# Shaping a minibinder for the Prs toxin

This site on the Prs ADP-ribosylating toxin from Sphingobium sp. is largely polar and built mostly from loops. Its arginines, threonines and exposed backbone are comfortable in water, so a binder has to repay the cost of every polar group it covers. Here a helical minibinder of 63 residues faces that problem. Every structure and outcome below is a computational prediction, not a measurement.

Target sequence: MTTSFWRIATDARTYEADDLSGAGAKITGGRWNEVGVAIVYAASSRALACLETVVHLNSGGLPLNRYLVEIEVPDEVLASAEVATPGNLPVGWDAEPAGRVSISFGSQWAQSQRTALLLVPSVIVPEETNLLINPAHPDAKGIKARKVRKWLYDPRMIRKA

Starting binder: QYDVSEEELLEIVDAMQDAYINAASAYDIAEIKERTFAAVKAEGYKISKEDYDRLFKKLFENQ

Co-folded model of the target and the binder:
């Protein structure tokens, strides 16, 4: 039995939208990782995946070359996930822009390899969960991803200028 | 006028938008710009810094 998580991503020159290496985040950094630390970011729902991307989009219009990616996680792997909550995370985890608290927390988790998965609250909808995958952890090998369909953002998601 | 083909330019725009989204929650605009350029170079695109700067401004800074 598996549980699905969701990602909206594009095909890059060197990897496809359903890549699970964390190469993109490794190059750029993110809320939960320093540059050089590979993590895959996923959301607990398609709607949350959309919100997590669209909140950063405002000026050049909505991206057109995107896929909805399903990430299937074996239930036994998910059962071993580390769970971070607003109640057990250090103060400042939800800073905007992200601060040292969340970046260090996620980076130290990934480098420790103590679990393949880390569940974190969404900064946008804190009652909902995002998934972080450490691709270097042996238990990540059972995780599978596939492109489900093209993702088209609804034009009403951007205010008219 | 960019010194790359139109097809390659569209691929560069896709890569820049993806990298921007990855970095945008974590960094200020100057750092986002540097990390987005690193991502474009990591994909093997040959865009000059001058052309990249103009494109970045057009995509993300002219609101």

Each design is made from the template, meaning the best design so far, and is compared with it.

## R35V

Binder R35, on helix 2, lies against target T28 and hydrogen-bonds to its backbone. Replacing it with valine is predicted to be harmless but no help, and the template stays.

Valine keeps the packing and gives up the hydrogen bond, while binder Y27 now bonds to the same target residue's backbone. That exchange may cover the loss.

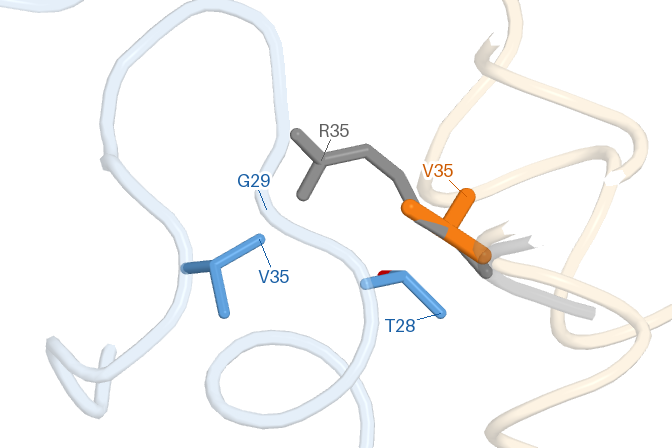
Binder R35V beside target T28, G29 and V35, with the old side chain gray, the new one orange and target residues blue. Here and below, any dashes link polar atoms that lie close in one sampled model; a bond that most other predictions lack is treated as absent in the text.

## D14N, A15I and E43Q

On binder helix 1, D14 forms a salt bridge with target R66 and a hydrogen bond with target N65, while A15 has no lasting contact. Binder E43, on helix 2, hydrogen-bonds to target R13 and T14. With all three mutated, predicted binding is much stronger, and this design becomes the template.

Binder N14 trades the salt bridge for hydrogen bonds to target T10, R66 and the D11 backbone. Binder I15 and Q43 both rest on target A12, and the glutamine keeps the glutamate's hydrogen bonds. Amides can donate as well as accept, and cost less to bury than carboxylates, which may suit this loop. The design cannot tell us how the credit divides.

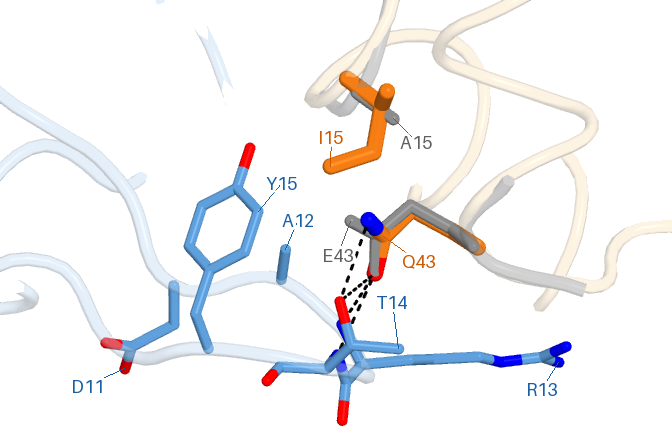
Binder E43Q and A15I along the target loop from D11 to Y15.

## A26M and Q43D

Binder A26, in the loop after helix 1, sits against target G30, and binder Q43 engages target A12, R13 and T14. The pair of mutations is predicted to be harmful and is dropped.

The contacts do not explain why, since both new residues keep the old partners. Burying a charge on a shorter side chain at position 43 may be costly, but the methionine could equally be responsible.

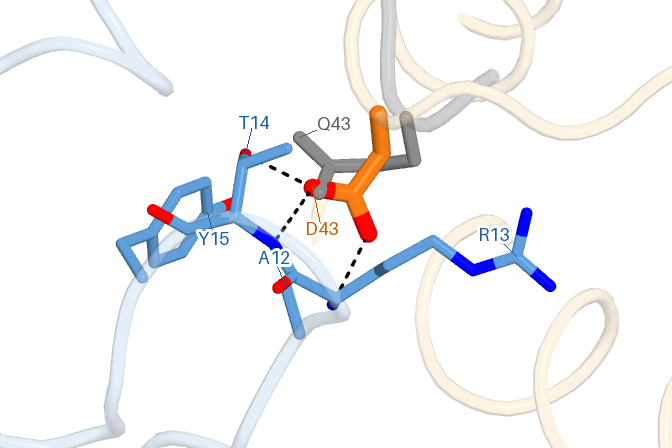
Binder Q43D next to target A12, R13, T14 and Y15.

## A24S and E61I

Binder A24 leans on target H56 from the loop, whereas binder E61, on helix 3, has no regular partner on the target. Predicted affinity is higher, so both mutations enter the template.

Binder S24 now hydrogen-bonds to target H56, and binder I61 stays out of contact. A small hydroxyl is a natural partner for an imidazole, which makes serine the likelier cause, though it is not tested alone.

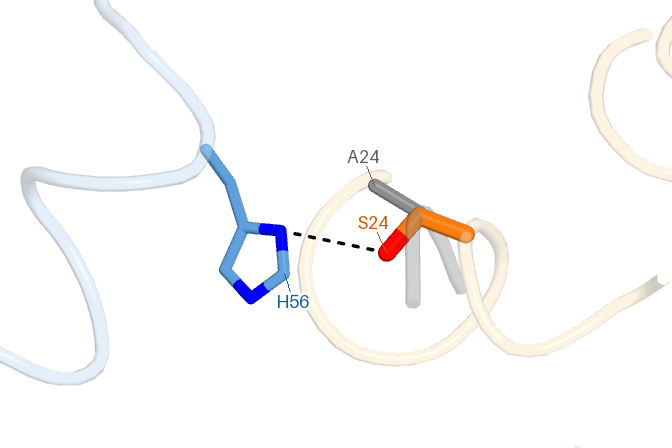
Binder A24S beside target H56.

## D3N and I32R

Neither binder D3, near the N terminus, nor binder I32, on helix 2, holds a target contact. Predicted binding is about the same after mutation, and the template is unchanged.

Binder R32 just grazes target H56, and binder N3 remains free. Elsewhere, binder Y20 gains a hydrogen bond to target N58 as binder Q17 lets go of target G61 and P63, so the shifts may cancel.

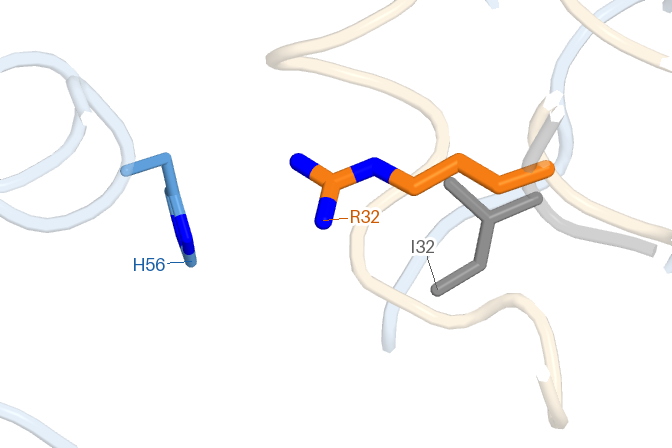
Binder I32R near target H56.

## D3N and K58E

D3N now comes with a charge reversal at binder K58, on helix 3. Neither original residue engages the target. There is no predicted gain or loss to speak of, and neither mutation is kept.

The new side chains also stay off the target, which probably explains the indifference.

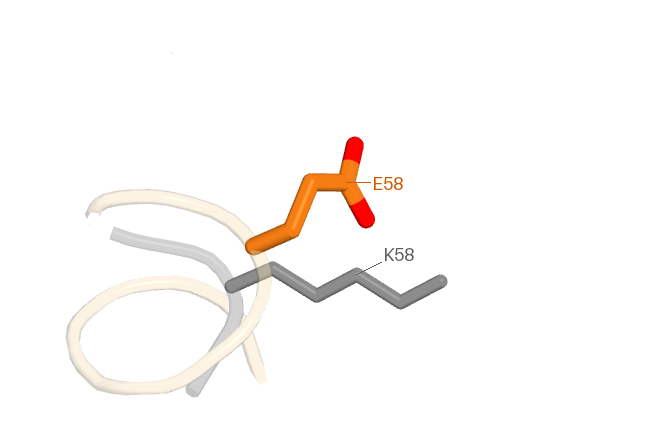
Binder K58E, with no target residue close enough to draw.

## A19Y and A23D

Both of these alanines on binder helix 1 face target T28, with A19 only brushing it and A23 packed against it. The design is predicted to bind far worse and is discarded.

The binder can no longer be placed reliably, so there are no new contacts to read. A bulky ring or a carboxylate plausibly fits badly where the helix approaches the target so closely.

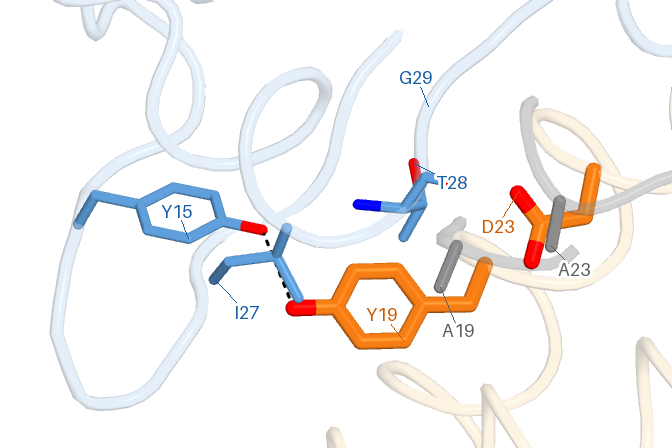
Binder A23D and A19Y with target Y15, I27, T28 and G29.

## A23H, S24H and F60Y

In the template, binder A23 rests on target T28, binder S24 hydrogen-bonds to target H56, and binder F60, on helix 3, has no stable contact. The result is a large predicted loss, and the template stands.

Binder H23 spreads over target G24, A25 and T28, binder H24 still bonds to target H56, and binder Y60 reaches target S59. However, binder R35 loses its hydrogen bond to target T28, and binder S25 stops packing against target G30. The histidines may be wedging the surfaces apart.

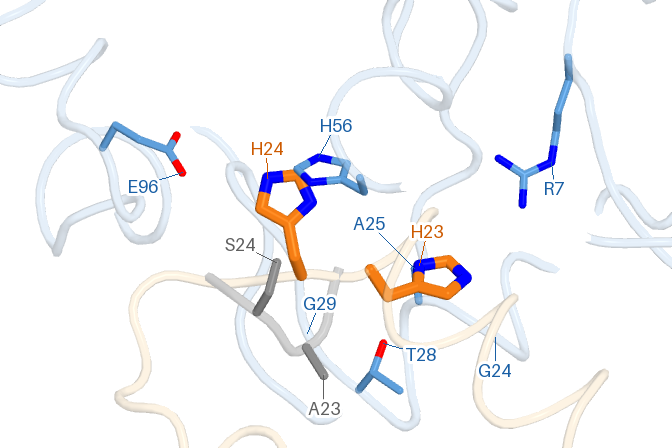
Binder A23H and S24H near target G24, A25, T28 and H56, with the old binder laid onto the new pose.

## Y27P and I32R

Binder Y27, in the loop, only skims target P97, and binder I32 has no target partner. This combination is predicted to be helpful and becomes the template.

Binder P27 makes no lasting contact, binder R32 lightly touches target H56, and binder N22 settles onto target T28. Since I32R made little difference alongside D3N, proline is the likelier contributor, perhaps by stiffening the loop.

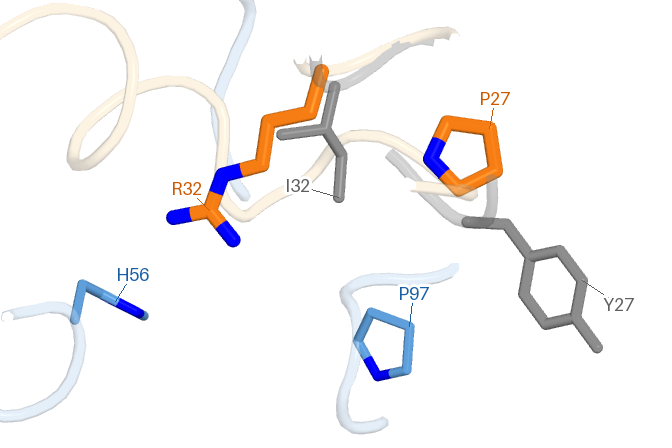
Binder Y27P and I32R with target H56 and P97.

## I21S

Binder I21, on helix 1, packs against target H56 and L57. With serine there, predicted binding is stronger, and the mutation is carried forward.

Binder S21 makes only glancing contact with target T53 and H56, so no new interaction explains the gain. The smaller side chain may relieve crowding.

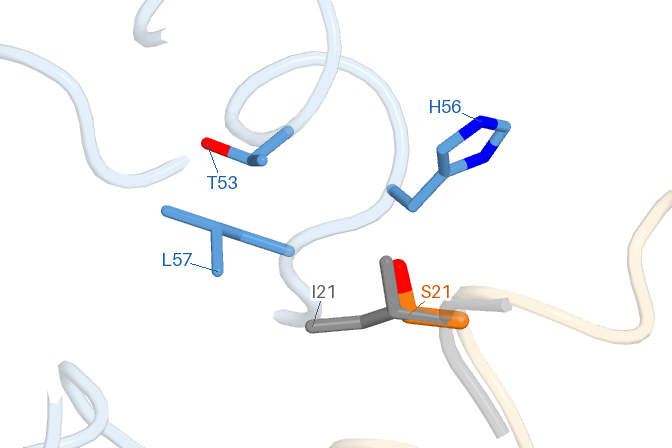
Binder I21S facing target T53, H56 and L57.

## E8W, S21H and Y45W

Target R13 forms a salt bridge with binder E8, on helix 1, and lies against binder Y45, in the loop after helix 2. Binder S21 just reaches target T53 and H56. Predicted affinity is lower with the three larger residues, and none is kept.

Binder W45 still covers target R13, but binder W8 does not, and the salt bridge from binder E11 goes too. Binder H21 presses on target T53 and H56 and bonds to the threonine's backbone. Lost charge pairing, renewed crowding at position 21, or both could account for the result.

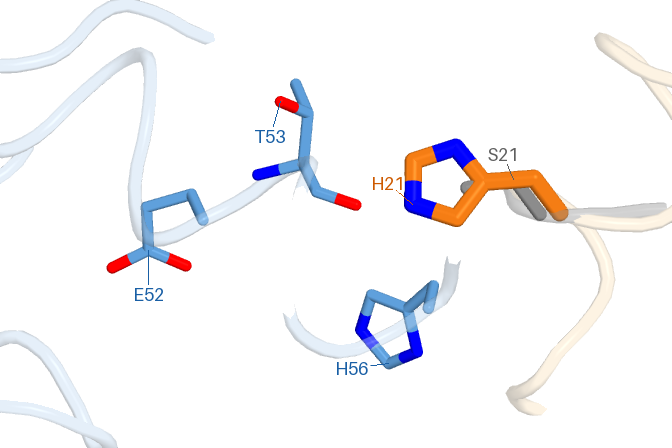
Binder S21H beside target E52, T53 and H56.

## L10A and D18S

On binder helix 1, L10 makes no regular target contact, while D18 sits against target T10. Shortening both leaves predicted affinity essentially level, so the template remains.

Binder S18 only brushes target T10 and R66, and binder E11 loses its salt bridge. New hydrogen bonds from binder Q17 and L59, to target G60 and S59 respectively, may compensate.

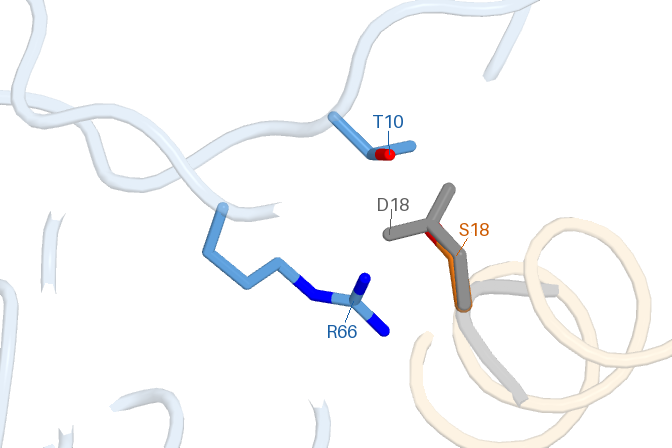
Binder D18S near target T10 and R66.

## I15A

This mutation returns binder I15, which covers target A12, to the starting alanine. It brings a slight predicted loss, and isoleucine stays.

Alanine no longer holds that contact, and binder Q43 loses its packing and hydrogen bonds with target T14. Isoleucine may therefore help seat the glutamine. The small effect suggests that A15I supplies only part of the earlier large predicted gain.

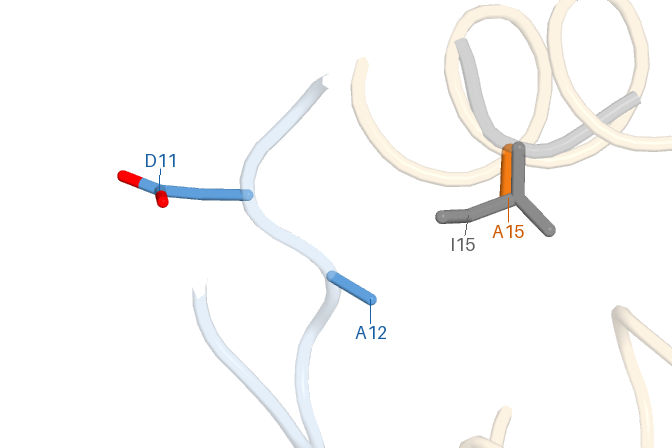
Binder I15A next to target D11 and A12.

## D18S, S24G and S25R

Binder D18 lies on target T10. In the binder loop, S24 by now only grazes target H56 and P97, while S25 fits against target G30 and hydrogen-bonds to its backbone. Predicted binding is far weaker, and the design is set aside.

Binder R25 gains a salt bridge to target E52 and a hydrogen bond to target H56, but loses the backbone bond and brings its charge close to target R31. Binder S18 and G24 make only faint contacts. D18S was tolerated alongside L10A, so repulsion between the arginines or a loop loosened by glycine is the more likely cause.

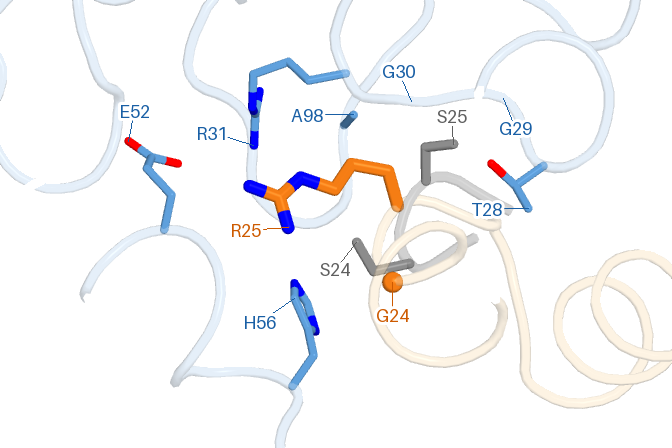
Binder S25R and S24G among target G30, R31, E52, H56 and A98.

## The design with D14N, A15I, I21S, A24S, Y27P, I32R, E43Q and E61I

The best design overall is the template left by I21S. It is predicted to bind far better than the starting binder, and its interface is modelled with confidence.

Final binder: QYDVSEEELLEIVNIMQDAYSNASSAPDIAERKERTFAAVKAQGYKISKEDYDRLFKKLFINQ

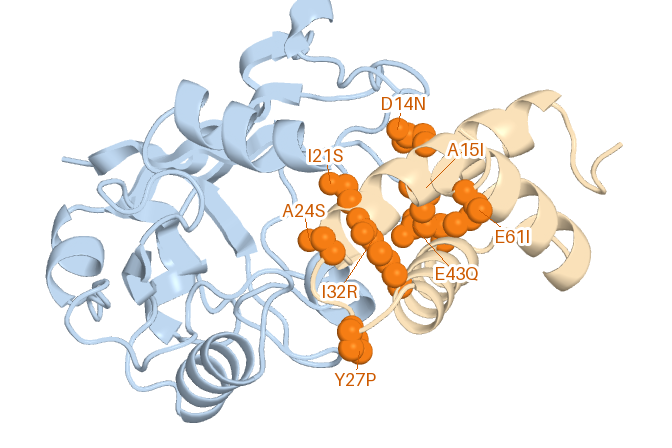
The whole final complex, with the target pale blue, the binder pale orange and side chains that differ from the start as orange spheres.

## What this target wants from a binder

Along the target loop from T10 to T14, the predictions favor neutral amides at binder positions 14 and 43, combined with a hydrophobic side chain at 15 to cover target A12. They also favor keeping binder E8, E11 and Y45 around target R13, supplying opposite charge and an aromatic surface. Binder N22 and R35 cover target T28, although valine at position 35 is tolerated in the starting design.

Near target T28, G30 and H56, the predictions favor small binder side chains: alanine at 19 and 23, and serine at 21, 24 and 25, with proline at 27 possibly steadying the loop. Avoid bulk or charge at those small positions, especially a positive charge beside target R31, bearing in mind that most of this evidence comes from combined mutations. In this region, designs that add contacts through larger residues are predicted to bind worse.